# Side-chain replacements in a minibinder for a DUF3788 family protein

The binder covered a surface of the target, a DUF3788 family protein from Chloroflexota, where strands and loops formed an aromatic patch bordered by lysines and arginines. All structures and binding effects described here were predicted by computation, and none was measured.

Target sequence: MLFLGVFSMSIGYFTDKKTEPADTDVRRVIGSRLSLWEKVINGIQSTYSPMEDFKFLYGSNYGWGRRFRLKGQLLTSLYPTEGGFTVQIILDPESIEAALNMNTGKNTRQAIEKATPYPEGRWLFIPVENQDDVKDIFDLLILRVKSKKLVKS

Starting design, 93 residues: QALAEFLEQLINLAEDGDDAGIDDDELAMIIYIAADYQGGSYSQSFFEAARRLVDLYREEVAEGKIPPEVQRRLDRIFERIFRYFERALRAAQ

The two are predicted to dock like this:
């Protein structure tokens, strides 16, 4: 129970804007879920061949995120967490409706329900804890790509 | 105070010339986070946050803190933010 109140409140683990984390530190922090992290990244890379970087955009409550961009637009961001990671996906209202009609796991459903329903869509933050969560991420990315027309139609 | 931190992030994007590397959804997220700190109604909160960011920016310009090239890039960033919210409001009708 030591750090449940303070450190569990930020999305990402690396909250110092002055210190970009090294890849080895990112992998060490993710720990036992590193294979899921690599599976998400490898799937994104093999499917979309995106540009990648790390950014500190939203302050210390979110921290450093690994971004994947296609044609200058955000595809997704991955935030290392202690013992795992969280995936950010932005979906427009039509895509949210489609996602709610899919057979998704608990983490994906809860992330959709928790997200504020802005007029242009929702910013989802999905903890990835198992292979079913990984499958959900790839399914949601298909919706993101379609809605933003990021690949050939 | 929180708004000043978000203005600093926008200034850094403009100084680096990397504003094209940050898409409109990410810029909107910055404004939504700032609006949550201010409270109020959903539509009122993010327009209020955006207006106050512009006010802070104008103060920095008046104090001579922002070079003209950076000002031009920040003007484009604020145009993107306001156009994004305008499109969002139209889509909600």

The binder's second helix placed Met29, Ile30, Tyr32 and Ile33 on the aromatic patch. Its Glu26 formed a salt bridge with target Arg67, while Asp25 paired with target Arg144 and Lys148. In the preceding loop, the Gly21 backbone hydrogen-bonded to target Arg67 and Arg69.

## Round 1: Gln9Val + Phe46Tyr

Gln9Val + Phe46Tyr scored below the starting design. Val9, in the first helix, only grazed the target, as glutamine had. Tyr46, in the third helix, gained packing against target Tyr118 and Pro119, so the contacts did not explain the decline.

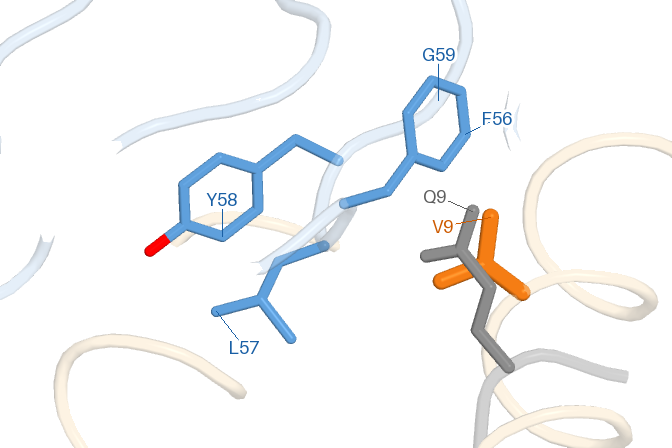
Gln9Val near target Leu57 and Gly59, with the old side chain gray, the new one orange and target residues blue. Here and below, any dashes link polar atoms that lie close in one sampled model; some don't hold up in repeat predictions, and the text doesn't count them.

## Round 2: Gly21Trp + Tyr37Ser

The calculation disfavored Gly21Trp + Tyr37Ser relative to the start. Trp21 kept the backbone hydrogen bonds to target Arg67 and Arg69, but its large ring added no contact. Binder position 37 had no steady contact before or after, leaving the cause unclear.

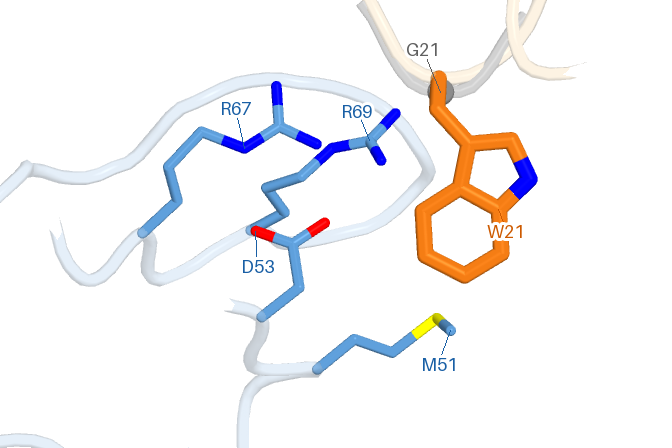
Gly21Trp near target Asp53, Arg67 and Arg69.

## Round 3: Asp23Thr + Met29Phe + Tyr42Ser

Asp23Thr + Met29Phe + Tyr42Ser scored above the start and became the current lead. Phe29 met the same target residues as methionine (Tyr58, Tyr62, Trp123 and Phe125), and its rigid ring may have fitted these aromatics better. Thr23 kept target Gln73 but lost Leu74 and the Arg144 salt bridge, while Ser42 gave up target Tyr118 and Pro119. The pose also shifted, and no single replacement could be credited.

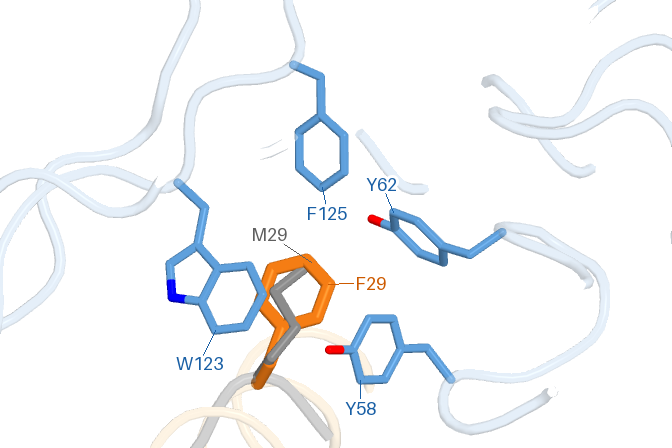
Met29Phe among target Tyr58, Tyr62, Trp123 and Phe125.

## Round 4: Glu26Tyr + Ile33Phe

Glu26Tyr + Ile33Phe was far inferior to the current lead by the score, and could not be placed reliably on the target. Glu26 had paired with target Arg67 and hydrogen-bonded to target Tyr58, while Ile33 had rested against target Tyr62. Lost charge, added bulk or both may have been responsible.

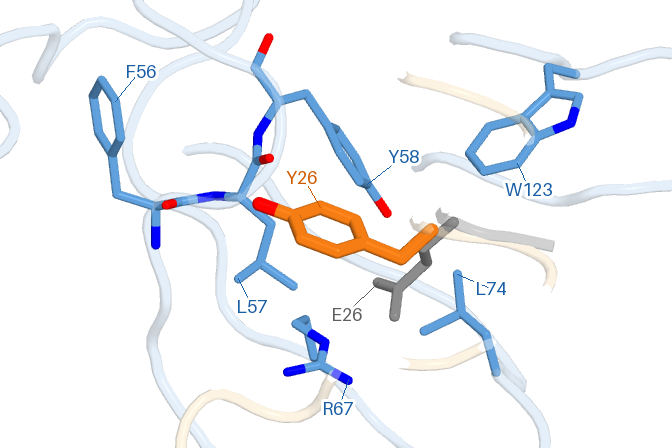
Glu26Tyr laid onto the earlier design's pose, near target Tyr58, Arg67 and Leu74.

## Round 5: Phe29Ser + Tyr32Leu

Phe29Ser + Tyr32Leu scored far below the current lead. Ser29 hydrogen-bonded to target Trp123 but no longer reached Tyr62 or Phe125. Leu32 kept target Tyr118 but lost Pro119 and the hydrogen bond to Glu120. The smaller side chains probably left the aromatic patch poorly covered.

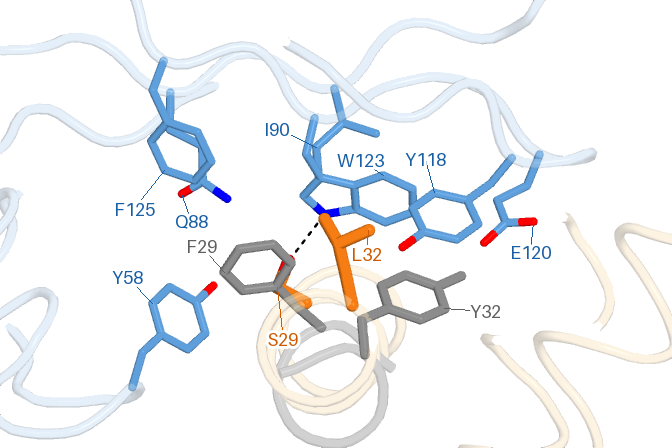
Phe29Ser + Tyr32Leu with target Tyr58, Tyr118, Glu120, Trp123 and Phe125.

## Round 6: Gln9Val + Gly21Asp

The calculation favored Gln9Val + Gly21Asp, which became the current lead. Asp21 kept the backbone hydrogen bonds and added salt bridges to target Lys55 and Arg69, despite the like charge of target Asp53 nearby. Val9 traded hydrogen bonds to the target backbone for packing on target Tyr58. Since valine had also appeared in the disfavored pair of round 1, aspartate seemed the likelier contributor, though it was not tested alone.

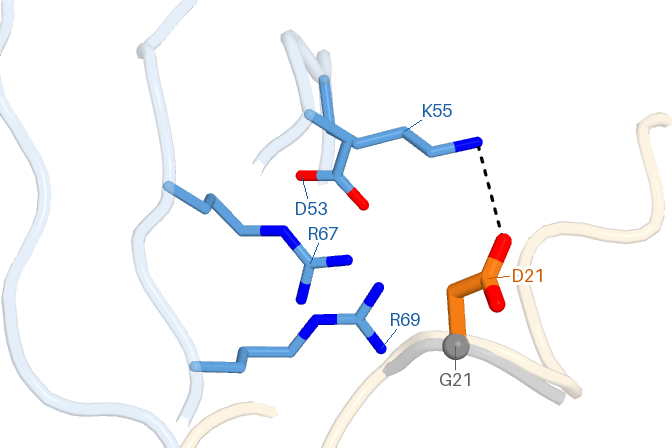
Gly21Asp among target Asp53, Lys55, Arg67 and Arg69.

## Round 7: Leu13Phe + Ile22Val + Phe46Gly

By the score, Leu13Phe + Ile22Val + Phe46Gly was inferior to the current lead. Phe13 touched target Leu57 as leucine had, but the shorter Val22 lost its contact there. Gly46 gave up the packing that Phe46 by then made with target Tyr118 and Pro119, and glycine may also have loosened its helix.

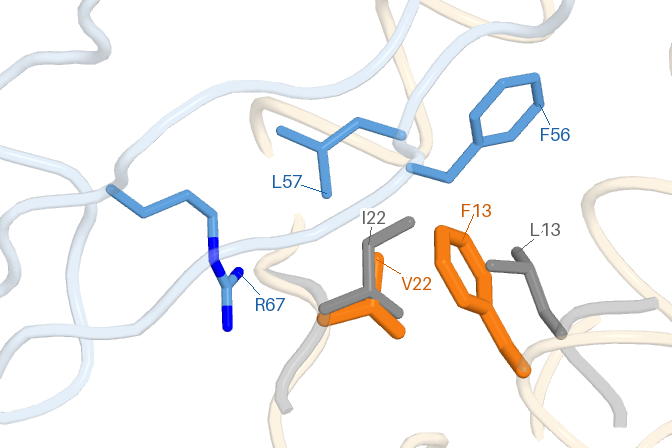
Leu13Phe + Ile22Val beside target Phe56, Leu57 and Arg67.

## Round 8: Phe46Tyr + Ala88Lys

Phe46Tyr + Ala88Lys scored about level with the current lead and was not kept. Either ring at binder position 46 lay against target Tyr118 and Pro119, so the hydroxyl apparently added little. In the fourth helix, Lys88 gained contact with target Glu120 as binder Tyr84 lost it.

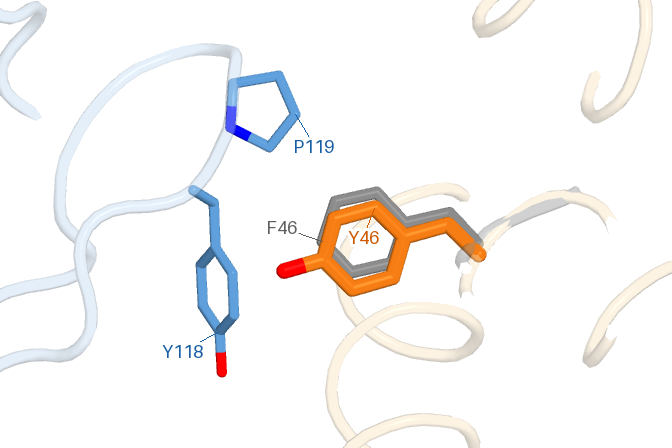
Phe46Tyr beside target Tyr118 and Pro119.

## Round 9: Asp16His + Thr23Ser + Tyr84Leu

The calculation was about neutral on Asp16His + Thr23Ser + Tyr84Leu, and the current lead stayed. His16 lost a salt bridge to target Lys17, Ser23 only brushed target Gln73, and Leu84 lost target Glu120. These contacts may have been dispensable, or offset by a new bridge from binder Glu8 to target Lys17.

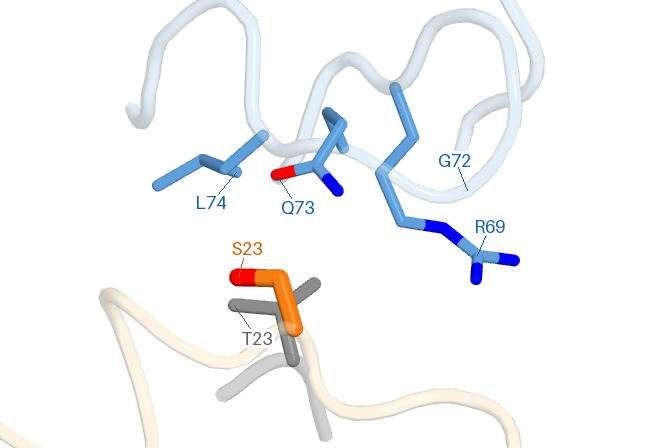
Thr23Ser near target Gly72, Gln73 and Leu74.

## Round 10: Asp18Leu + Asp36Glu

Asp18Leu + Asp36Glu roughly tied with the current lead and was not carried forward. In the loop, Leu18 exchanged a salt bridge with target Lys55 for packing against it. The longer Glu36 hydrogen-bonded to target Thr116 as well as Tyr118, while binder Asp21 lost its bridge to target Arg69. Gains and losses may have cancelled.

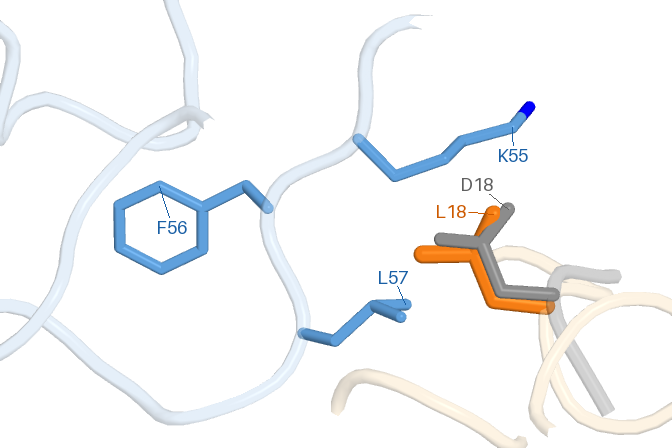
Asp18Leu beside target Lys55, Phe56 and Leu57.

## Round 11: Gln1Ser + Glu26Gln + Asp36Glu

Gln1Ser + Glu26Gln + Asp36Glu was strongly disfavored by the calculation. Gln26, similar in size to glutamate but uncharged, only skimmed target Tyr58 and Arg67. The pose shifted, and Glu36 lost target Tyr118. Binder position 1 made no steady contact and Glu36 had been tolerated in round 10, so the missing charge at position 26 was the likeliest cause.

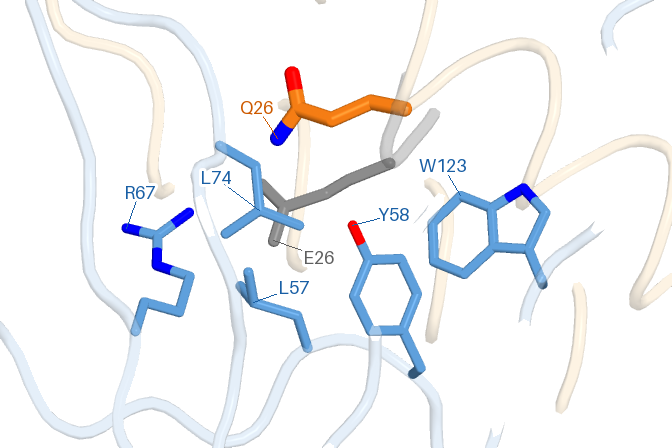
Glu26Gln with target Tyr58, Arg67, Leu74 and Trp123.

## Round 12: Leu13Phe + Ile30Val

With Leu13Phe + Ile30Val, the design scored far below the current lead. Phe13 still touched target Leu57 and Val30 still touched target Tyr58, but the binder shifted, and its Asn12 and Asp16 lost target Lys17. Side-chain shape, beyond hydrophobicity alone, may have determined how the helices settled here.

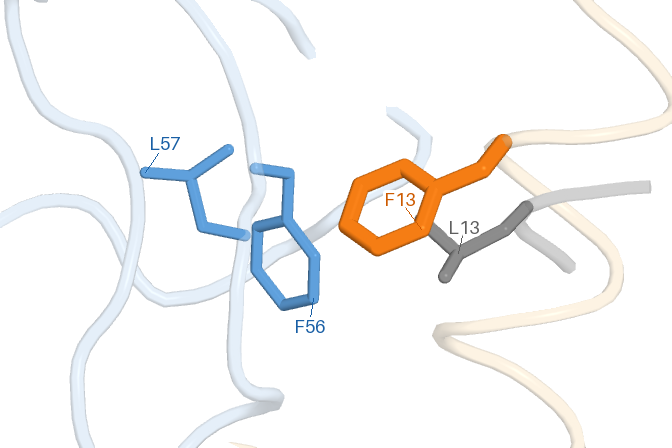
Leu13Phe beside target Phe56 and Leu57.

## Round 13: Glu26Arg + Asp36Glu + Ser41Gly

Glu26Arg + Asp36Glu + Ser41Gly proved far inferior by the score. The pose moved, and none of the new residues held a steady contact. Arg26 put a positive charge where glutamate had paired with target Arg67, plausibly turning attraction into repulsion.

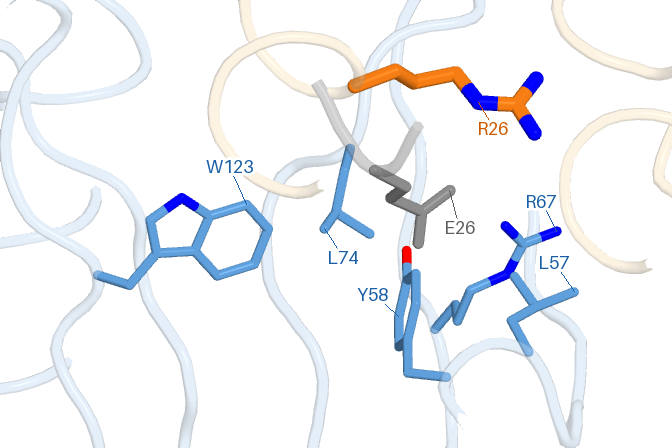
Glu26Arg with target Tyr58, Arg67, Leu74 and Trp123.

## Round 14: Asp18Phe + Ile22Met

The calculation heavily disfavored Asp18Phe + Ile22Met. Both new side chains touched target Leu57, and Met22 also reached target Tyr58. However, Phe18 could not form a salt bridge with target Lys55, and binder Asp21 lost its bridges to target Lys55 and Arg69. The replacements may have disturbed the loop's alignment with these basic residues.

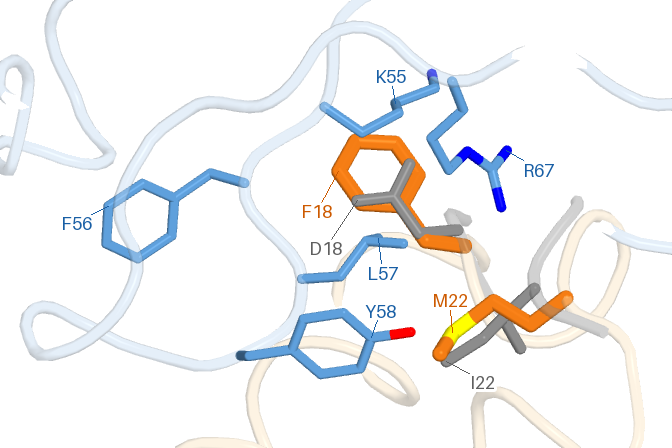
Asp18Phe + Ile22Met near target Lys55, Leu57 and Tyr58.

## Round 15: Asp25Glu + Phe47Leu + Phe85Leu

Asp25Glu + Phe47Leu + Phe85Leu was superior by the score and became the current lead. Glu25 kept aspartate's contacts with target Ile90, Arg144 and Lys148, while binder positions 47 and 85 stayed off the interface. Elsewhere, binder Phe29 gained target Tyr118, and binder Leu89 and Ala92 reached target Pro119. The smaller leucines may have let the helices repack, but their effect could not be separated from glutamate's longer reach.

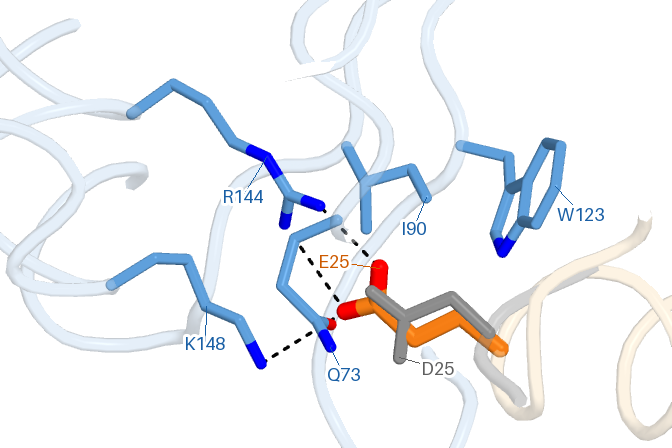
Asp25Glu with target Ile90, Arg144 and Lys148.

## Round 16: Glu26Tyr + Tyr32Val

Glu26Tyr + Tyr32Val scored far below the current lead and yielded no trustworthy pose. It removed the carboxylate facing target Arg67 and the ring covering target Tyr118, Pro119 and Glu120. The resemblance to round 4 cast suspicion on Tyr26, although Val32 may have contributed.

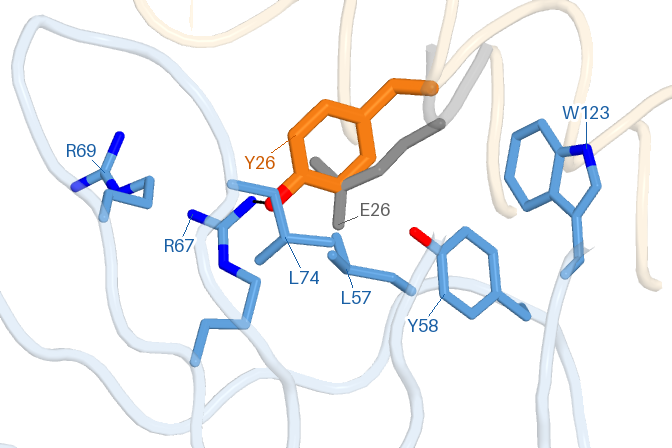
Glu26Tyr laid onto the earlier design's pose, near target Tyr58, Arg67 and Trp123.

## Round 17: Ile22Met + Arg52Gln

Ile22Met + Arg52Gln left the score essentially unchanged, and the current lead stood. Met22 lay against target Leu57 like isoleucine, and binder position 52 made no steady contact. The loss of binder Asp21's bridge to target Lys55 and binder Glu26's hydrogen bond to target Tyr58 carried no evident cost. This suggested that Phe18, alone or with Met22, had caused the drop in round 14.

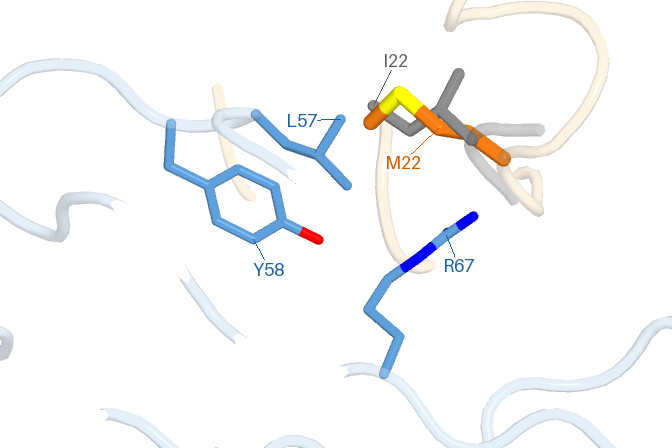
Ile22Met beside target Leu57, Tyr58 and Arg67.

## Round 18: Asp21Gly + Thr23Asp + Tyr57Arg

Asp21Gly + Thr23Asp + Tyr57Arg was strongly disfavored against the current lead. Gly21 lost the salt bridges to target Lys55 and Arg69. Asp23 regained its hydrogen bond to the backbone of target Leu74, but not its original bridge to target Arg144. Binder Phe29 and Phe46 also lost packing. Binder position 57 lay off the interface, though arginine there might have affected the fold.

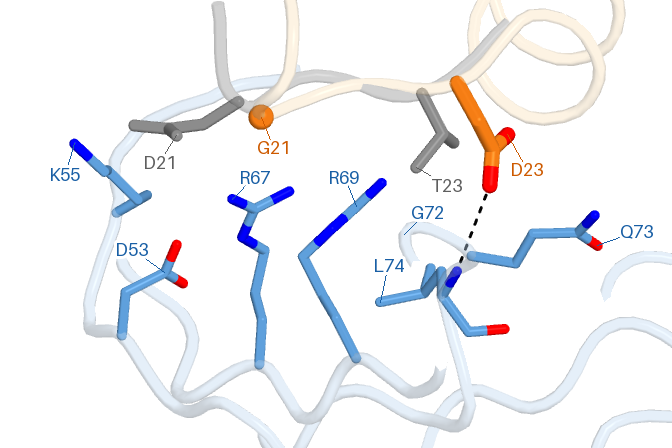
Asp21Gly + Thr23Asp near target Lys55, Arg67, Arg69 and Leu74.

## The final design

The best design came from round 15 and scored far above the start. It carried Gln9Val + Gly21Asp + Asp23Thr + Asp25Glu + Met29Phe + Tyr42Ser + Phe47Leu + Phe85Leu, and its interface was predicted with confidence.

Final sequence: QALAEFLEVLINLAEDGDDADITDEELAFIIYIAADYQGGSSSQSFLEAARRLVDLYREEVAEGKIPPEVQRRLDRIFERIFRYLERALRAAQ

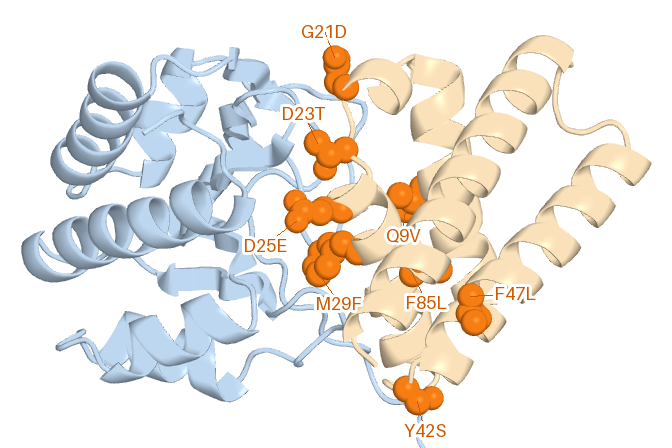
The final complex, with the target pale blue, the binder pale orange and side chains that differ from the start as orange spheres.

## What this target wants from a binder

The predictions favored aromatic packing flanked by acidic side chains. The clearest preference was for glutamate at binder position 26, facing target Arg67: every variant with tyrosine, glutamine or arginine there scored far lower, though each carried other replacements. The best design also placed Asp21 against target Lys55 and Arg69, and Glu25 against target Arg144 and Lys148.

On the aromatic patch, the calculation favored designs with Phe29 among the target's rings, Tyr32 reaching target Glu120, and a ring at binder position 46 beside target Tyr118 and Pro119. Binder Leu13, Ile22 and Ile30 supplied aliphatic packing on target Leu57 and Tyr58, with methionine tolerated at position 22. Binder positions 16, 23 and 84 appeared more forgiving.

The predictions argued against combinations that shrank binder positions 29 and 32, or that put bulky rings at 13, 18 or 21, outside the aromatic patch.